# Editing a nanobody against a DUF86 domain-containing protein

The target is a DUF86 domain-containing protein from Coriobacteriia: MRRERQVPENARAFIIQKVIRNAELINRRIEENYITKDSYARSTDYQGLLTMPMLRICELVSEYTIVFEGIDPEYPWRDVAKMRSKIAHPYGGFDFDFVWEAIQVDLPGLVAVCKRAIC

The starting nanobody, numbered sequentially like the target, is: QVQLVESGGGSVQAGGSLRLSCAASGSTSKIYALGWFRQAPGKEREGVAALVKYAGKAYYADSVKGRFTVSLDNAKNTVYLQMNSLKPEDTALYYCAAARGLIGFILGPSDYDYWGQGTQVTVSA

This is the structural model for those sequences.
């Protein structure tokens, strides 16, 4: 099975917008629930609320890597795609501390690059 | 194949200021993040401040917030660390570091690929 799909040019913006929507969902959930590093670390519910859209972002970039590399070839898109394996261990565990740090550190730049592509 | 050269270290009295520079050369176009780290004798290397290229955002250790400012001059490929209100606890060897890929822990050294040789900062009481 191919990891990367061929995408018609007219659907490109829709795929990029899906990443943006998941990132905005993360930010909205943090704001609406007043999530902090400490409350996130202590709550399996908050961990789930933020990790699921982060995993969807990783999967979208992995599935459509050619689309995202077309936005900015110097951006580390393949690291975004590989982030899934850093989040989810093969034996079923999750690295929630890594998810929190990636949201704070890597997500803002990812969103900025994606938003420039759909202007 | 990125080279990082720090400068601007020295000795200063508590309350003083120093500005560190880190000149980057080589294959700099794919640098994703630039950071400042420090290591005092007998301690582990710790992150001080960092910039993520695409976010245009700076990150600071709690111990230096409000006192230190990191900035980037893209034309010169140089990152600066302005250190104000220095304390004896800031005494350390200061390192510049660069990463080409995403960083899980921006102030953790593990994801940084390239390192300078360091510049000494000594703050006397």
């Amino acid at each position: 099975m191919r990891r990367e799909r061929q995408v018609p040019e007219n659907a490109r913006a829709f795929i990029i917008q899906k990443v943006i929507r998941n990132a905005e969902l993360i930010n909205r959930r943090i704001e609406e629930n007043y999530i902090t590093k400490d409350s996130y670390a202590r709550s399996t519910d908050y961990q789930g609320l933020l990790t699921m859209p982060m995993l969807r972002i990783c999967e979208l970039v992995s599935e459509y890597t050619i689309v995202f590399e077309g936005i900015d070839p110097e951006y580390p898109w393949r690291d975004v795609a590989k982030m899934r394996s850093k989040i989810a261990h093969p034996y079923g565990g999750f690295d929630f501390d890594f998810v929190w740090e990636a949201i704070q550190v890597d997500l803002p730049g990812l969103v900025a690059v994606c938003k420039r592509a759909i202007c | 194949q990125v080279q990082l050269v720090e400068s601007g270290g020295g000795s200063v009295q508590a309350g003083g200021s120093l500005r560190l520079s880190c000149a980057a050369s080589g294959s700099t176009s794919k640098i994703y993040a630039l950071g400042w780290f420090r290591q005092a004798p007998g301690k582990e290397r710790e992150g001080v401040a960092a910039l993520v290229k695409y976010a245009g955002k700076a990150y600071y250790a709690d111990s230096v917030k409000g006192r230190f400012t990191v900035s980037l001059d893209n034309a010169k490929n140089t990152v600066y660390l302005q250190m104000n209100s220095l304390k004896p606890e800031d005494t350390a060897l200061y390192y510049c570091a660069a990463a080409r890929g995403l960083i899980g822990f921006i102030l953790g050294p593990s994801d940084y690929d390239y390192w300078g040789q360091g510049t000494q900062v000594t703050v006397s009481a």

All structures and outcomes here come from computation, not from experiment.

## Leu102 to glycine, Phe105 to leucine

What do glycine in place of Leu102 and leucine in place of Phe105 do to the binder's CDR3? Predicted affinity falls. Position 102 keeps its backbone hydrogen bond to the target's Asp79 but stops packing against Pro76, Asp79, Val80 and Asp106. Leu105 retains Glu101 but loses Asp97 and Phe98. Lost packing probably costs, though neither edit is isolated.

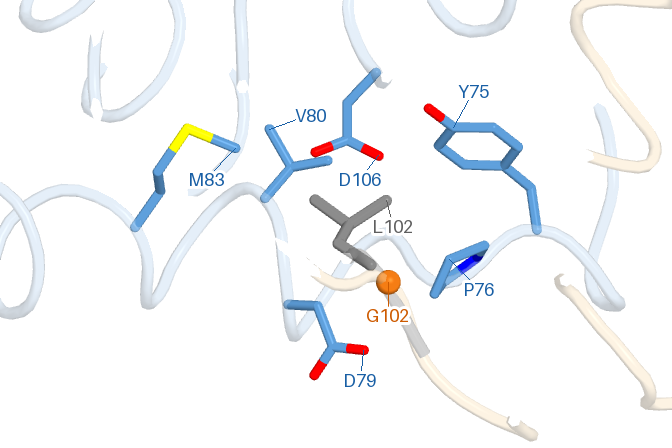
Glycine (orange) replaces Leu102 (gray), with the target's Pro76, Asp79, Val80 and Asp106 in blue. Throughout, dashed lines are the polar contacts of just the one model drawn; a bond that most other predictions lack is treated as absent in the text.

## Lys30 to tyrosine, Tyr54 to aspartate

What about tyrosine in place of Lys30 in CDR1 and aspartate in place of Tyr54 in CDR2? The variant scores far below the running best, still the starting design, and cannot be reliably positioned. Lys30 originally touches the target's Glu74, while Tyr54 lies against Gly109 and Val113 and hydrogen-bonds to Asp72 and Tyr75's backbone. Aspartate might be repelled by Asp72, but either edit could be responsible.

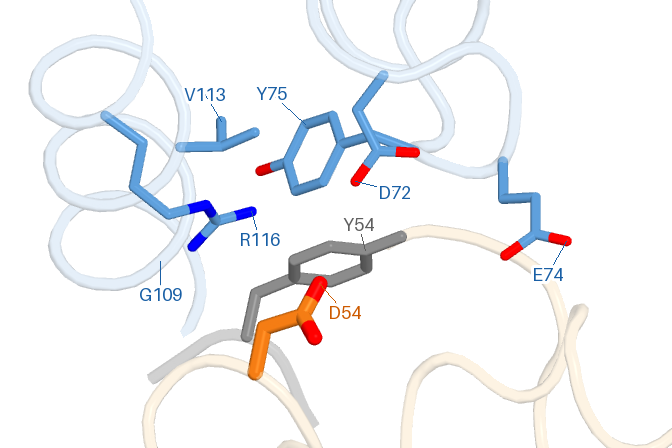
Aspartate replaces Tyr54 near the target's Asp72, Tyr75, Gly109 and Val113.

## Gly56 to aspartate, Arg100 to lysine

Does aspartate in place of Gly56, with lysine in place of Arg100, matter? Computed binding hardly moves. Position 56, in CDR2, has no lasting target contact either way, and position 100, in CDR3, still only grazes the target's Pro76.

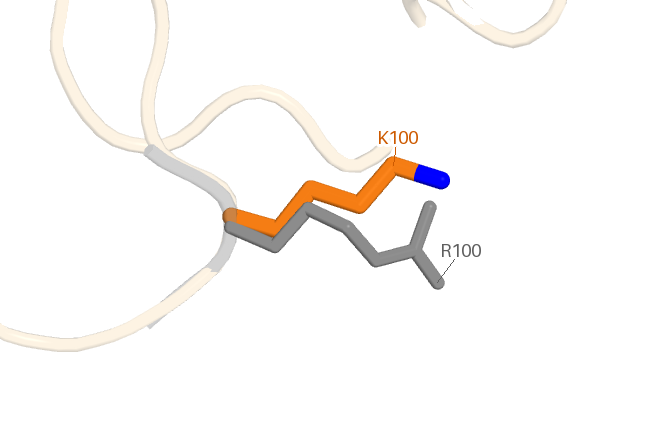
Lysine replaces Arg100, with no target residue close enough to draw.

## Tyr32 to isoleucine

How does isoleucine in place of Tyr32 fare in CDR1? It is predicted to bind far worse. Tyrosine rests against the target's Tyr75 and Pro76 and hydrogen-bonds to Asp106; isoleucine keeps only Pro76. The binder's Tyr54 also loses its bond to Tyr75's backbone, suggesting that Tyr32 supports neighboring contacts.

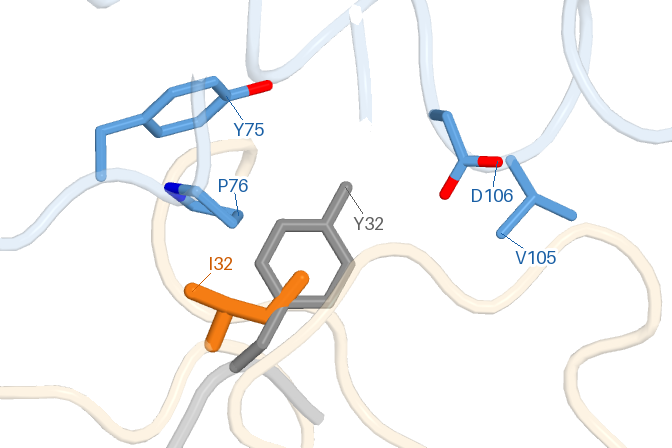
Isoleucine replaces Tyr32 near the target's Tyr75, Pro76 and Asp106.

## Tyr32 to lysine, Gly101 to methionine

What happens with lysine in place of Tyr32 and methionine in place of Gly101? Predicted affinity falls sharply. No dependable pose emerges, so the new contacts are unknown. The binder gives up tyrosine's ring and hydroxyl while adding bulk where glycine brushes the target's Pro76 and Asp79.

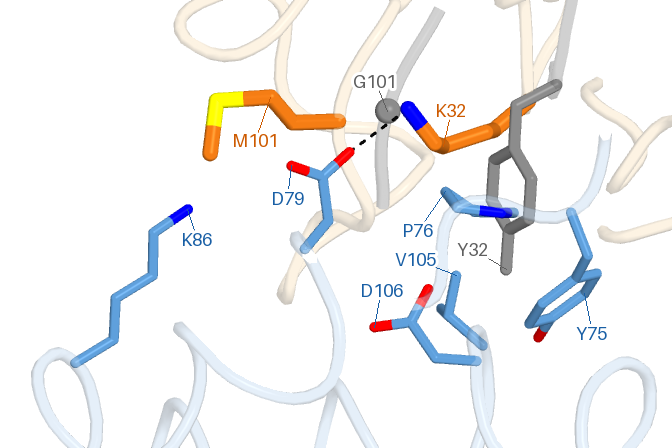
Lysine replaces Tyr32 and methionine replaces Gly101, near the target's Tyr75, Pro76, Asp79 and Asp106.

## Gly101 to methionine

And methionine in place of Gly101 alone? Computed binding goes down, though less steeply. Methionine only skims the target's Asp79 and loses the light touch on Pro76. These faint contacts explain little; the loop may need glycine's flexibility.

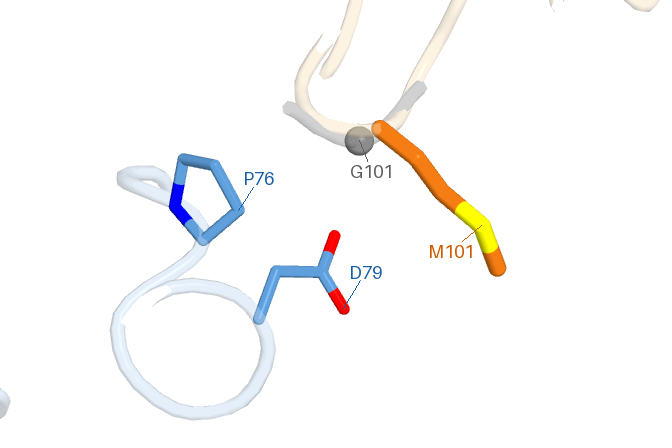
Methionine replaces Gly101 near the target's Pro76 and Asp79.

## Tyr32 to phenylalanine, Phe105 to arginine

How do phenylalanine in place of Tyr32 and arginine in place of Phe105 compare? The variant scores far below the running best. Phe32 keeps the target's Tyr75 and Pro76 but, lacking a hydroxyl, cannot hydrogen-bond to Asp106. Arg105 loses Asp97 and Phe98 and scarcely reaches Glu101. Either loss could matter.

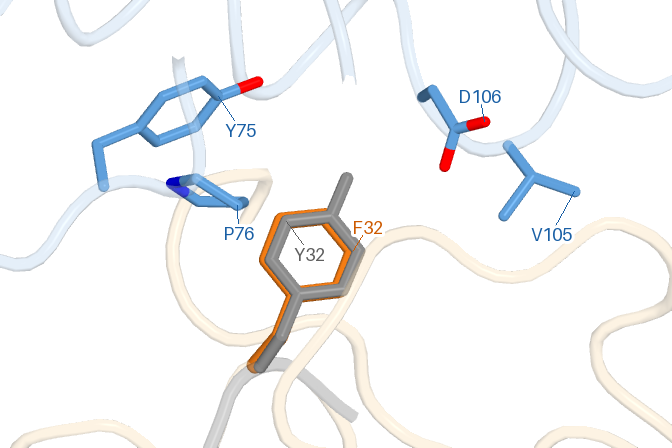
Phenylalanine replaces Tyr32 near the target's Tyr75, Pro76 and Asp106.

## Phe105 to alanine

What does alanine in place of Phe105 do by itself? Predicted affinity stays about level. Packing against the target's Asp97, Phe98 and Glu101 dwindles to a slight touch on Glu101, so the ring apparently contributes little. This points toward positions 102 and 32 in the earlier pairs, although leucine and arginine could carry penalties of their own.

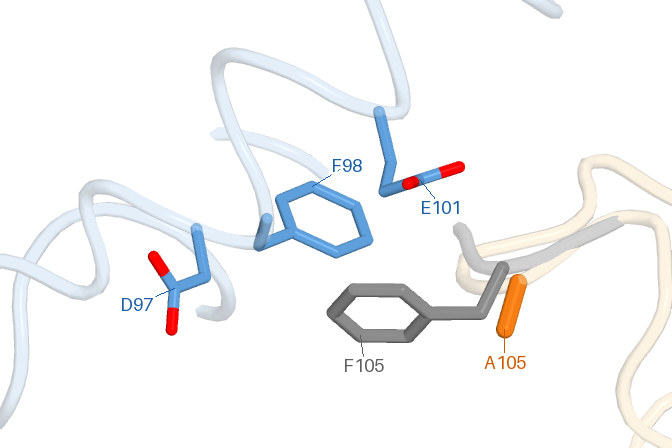
Alanine replaces Phe105 near the target's Asp97, Phe98 and Glu101.

## Tyr32 to asparagine

What comes of asparagine in place of Tyr32? It is predicted to bind worse. The short polar side chain holds none of tyrosine's contacts with the target's Tyr75, Pro76 and Asp106, probably for lack of reach. The contacts do not explain why isoleucine costs more.

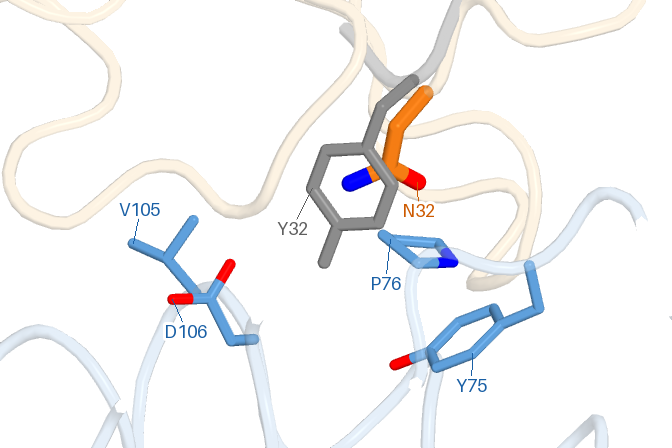
Asparagine replaces Tyr32 near the target's Tyr75, Pro76 and Asp106.

## Gly104 to alanine

What does alanine in place of Gly104 do in CDR3? Computed binding goes up, and this variant becomes the running best. Glycine only brushes the target's Phe98, Glu101, Ala102 and Asp106. Alanine nestles against Phe98, Glu101 and Ala102, and its backbone hydrogen-bonds to Asp106. The methyl group probably fills a small gap and steadies the loop.

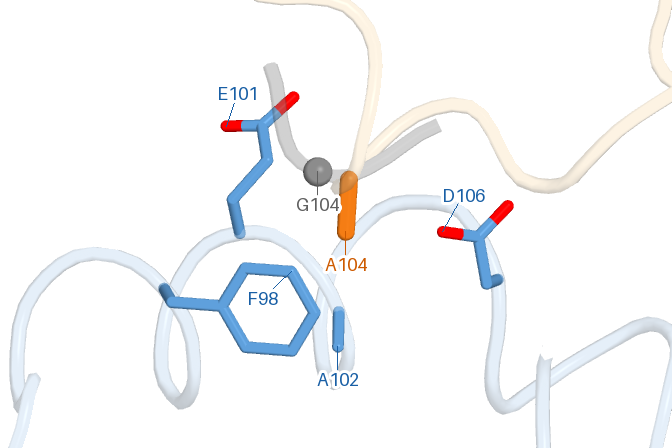
Alanine replaces Gly104 beside the target's Phe98, Glu101, Ala102 and Asp106.

## Ile103 to arginine, Ala104 to methionine

Where do arginine in place of Ile103 and methionine in place of Ala104 lead? The variant scores about even with the running best and is not kept. Both positions lose their backbone bonds to the target's Asp106. Met104 keeps Phe98 and trades Glu101 and Ala102 for Lys86, while the binder's Ile106 gains a backbone bond to Glu101. Gains and losses may cancel.

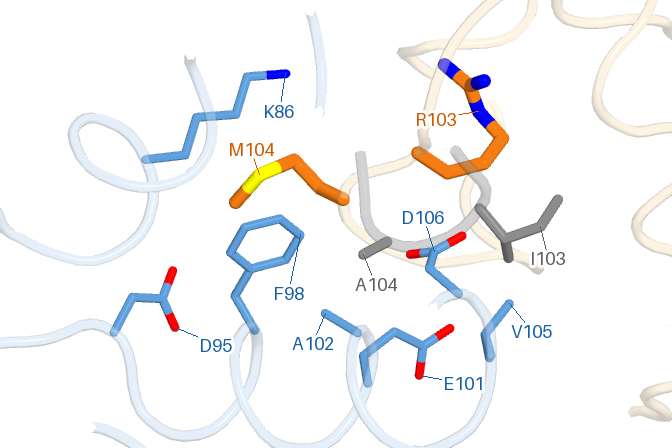
Arginine replaces Ile103 and methionine replaces Ala104, near the target's Lys86, Phe98 and Asp106.

## Tyr59 to isoleucine

What is the effect of isoleucine in place of Tyr59 in CDR2? Predicted affinity falls. Tyrosine lies against the target's Val105, which isoleucine hardly reaches. Although hydrophobic, the branched side chain seems too short to cover it.

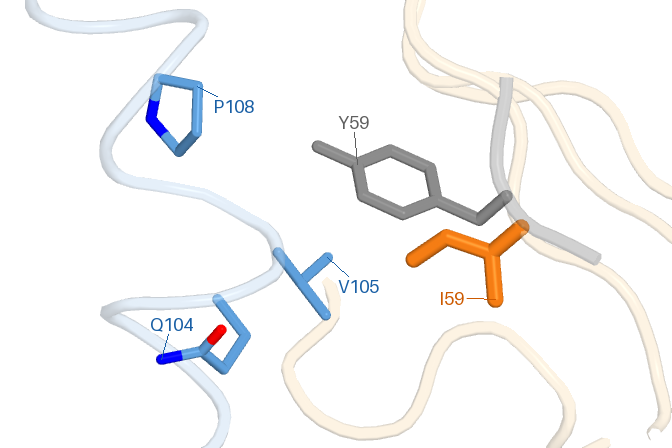
Isoleucine replaces Tyr59 near the target's Gln104, Val105 and Pro108.

## Gly101 to alanine, Leu102 to phenylalanine

How about alanine in place of Gly101 and phenylalanine in place of Leu102? The variant is predicted to bind far worse. Phe102 keeps leucine's contacts and adds the target's Met83, while Ala101 loses a faint touch on Pro76. The contacts do not explain the drop; crowding by the ring or loss of glycine's flexibility might.

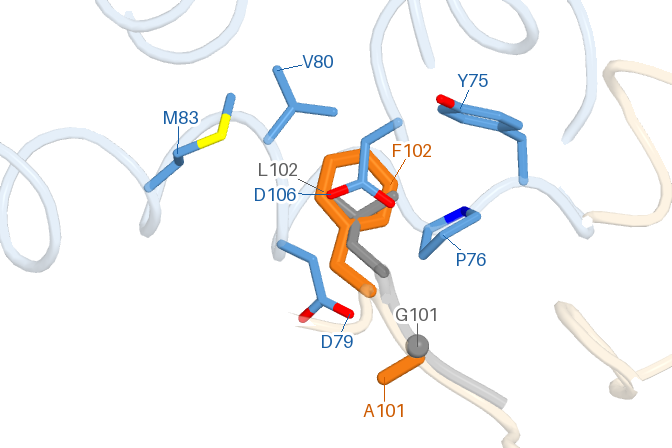
Alanine replaces Gly101 and phenylalanine replaces Leu102, near the target's Pro76, Asp79, Val80 and Met83.

## Phe105 to tyrosine, Gly108 to serine

What do tyrosine in place of Phe105 and serine in place of Gly108 bring? The variant scores above the running best and replaces it. Phe105, in the Ala104 design, rests only against the target's Phe98. Tyrosine also lies against Asp97 and Glu101, and hydrogen-bonds to Asp97 and Phe98's backbone. Elsewhere, the binder's Ser29 meets the target's Glu74, while Tyr54 loses its hydrogen bonds. The new hydroxyl at 105 plausibly helps, but Ser108, though without lasting target contact, could influence the loop.

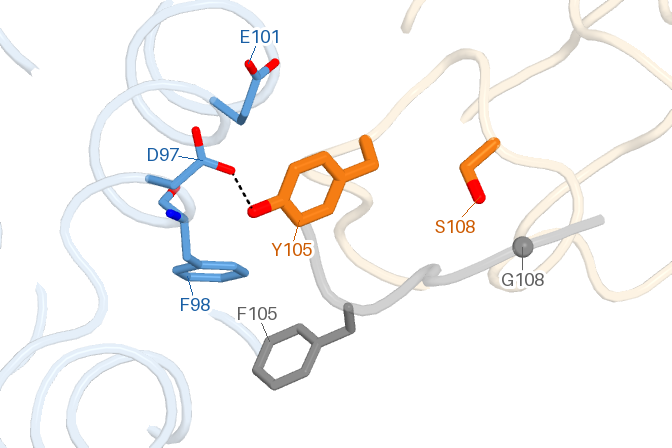
Tyrosine replaces Phe105 beside the target's Asp97, Phe98 and Glu101, with the old binder laid onto the new pose.

## Arg100 to tyrosine

Does tyrosine in place of Arg100 make a difference? Computed binding is essentially unchanged, and arginine stays. Both merely graze the target's Pro76, so this position appears peripheral.

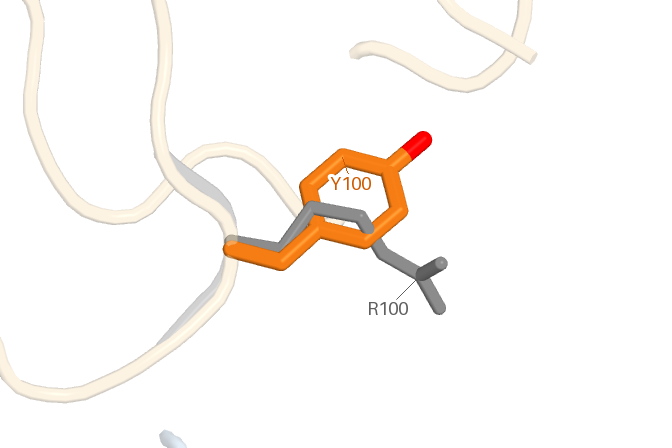
Tyrosine replaces Arg100, with no target residue near enough to show.

## Ala55 to serine, Ile103 to valine

What follows from serine in place of Ala55 and valine in place of Ile103? Predicted affinity rises, and both edits are kept. Position 55, in CDR2, still rests against the target's Pro108, and position 103 keeps its backbone bond to Asp106. The binder's Tyr54 regains its bonds to Asp72 and Tyr75's backbone, suggesting an indirect benefit that cannot be assigned to either edit.

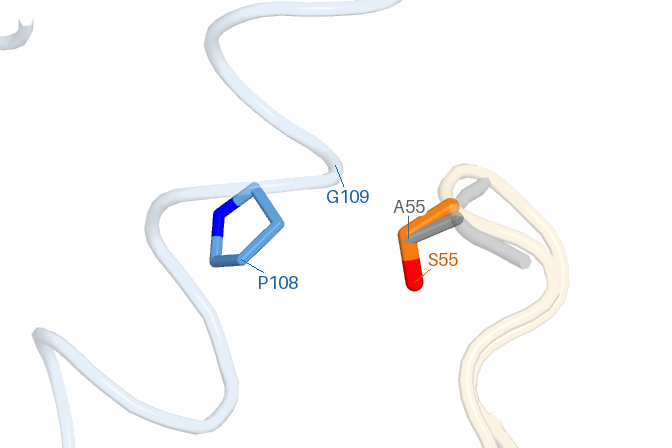
Serine replaces Ala55 near the target's Pro108 and Gly109.

## What this target wants from a binder

The best design overall carries Ser55, Val103, Ala104, Tyr105 and Ser108. It is predicted to bind far better than the start, with a confidently modelled interface.

Its sequence is: QVQLVESGGGSVQAGGSLRLSCAASGSTSKIYALGWFRQAPGKEREGVAALVKYSGKAYYADSVKGRFTVSLDNAKNTVYLQMNSLKPEDTALYYCAAARGLVAYILSPSDYDYWGQGTQVTVSA

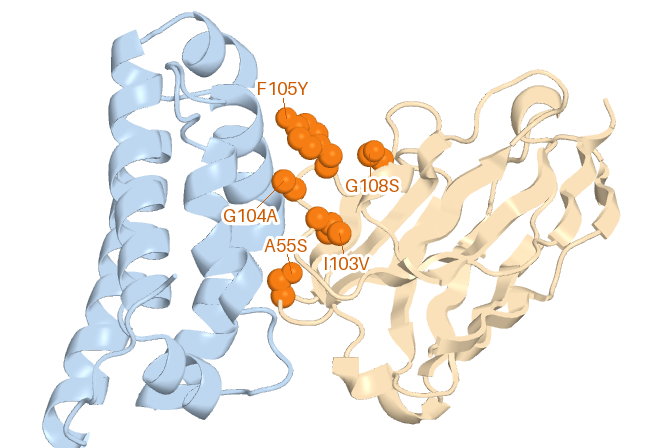
The final complex shows the target in pale blue, the binder in pale orange and the changed side chains as orange spheres.

The predictions favor tyrosines that combine packing with hydrogen bonds: binder Tyr32 at the target's Tyr75, Pro76 and Asp106, and Tyr59 at Gln104 and Val105. Paired edits suggest the same for binder Tyr54 at the target's Asp72 and Tyr75, and Tyr105 at Asp97 and Phe98.

In CDR3, they favor glycine at 101, probably leucine at 102 against the target's Pro76 and Val80, and alanine at 104 against Phe98 and Ala102, with the loop's backbone bonding to Asp79 and Asp106. Binder position 100 tolerates change. The predictions argue against replacing Tyr32, shortening Tyr59 or adding bulk at 101 and, less certainly, against aspartate at 54 or either removing or enlarging the side chain at 102.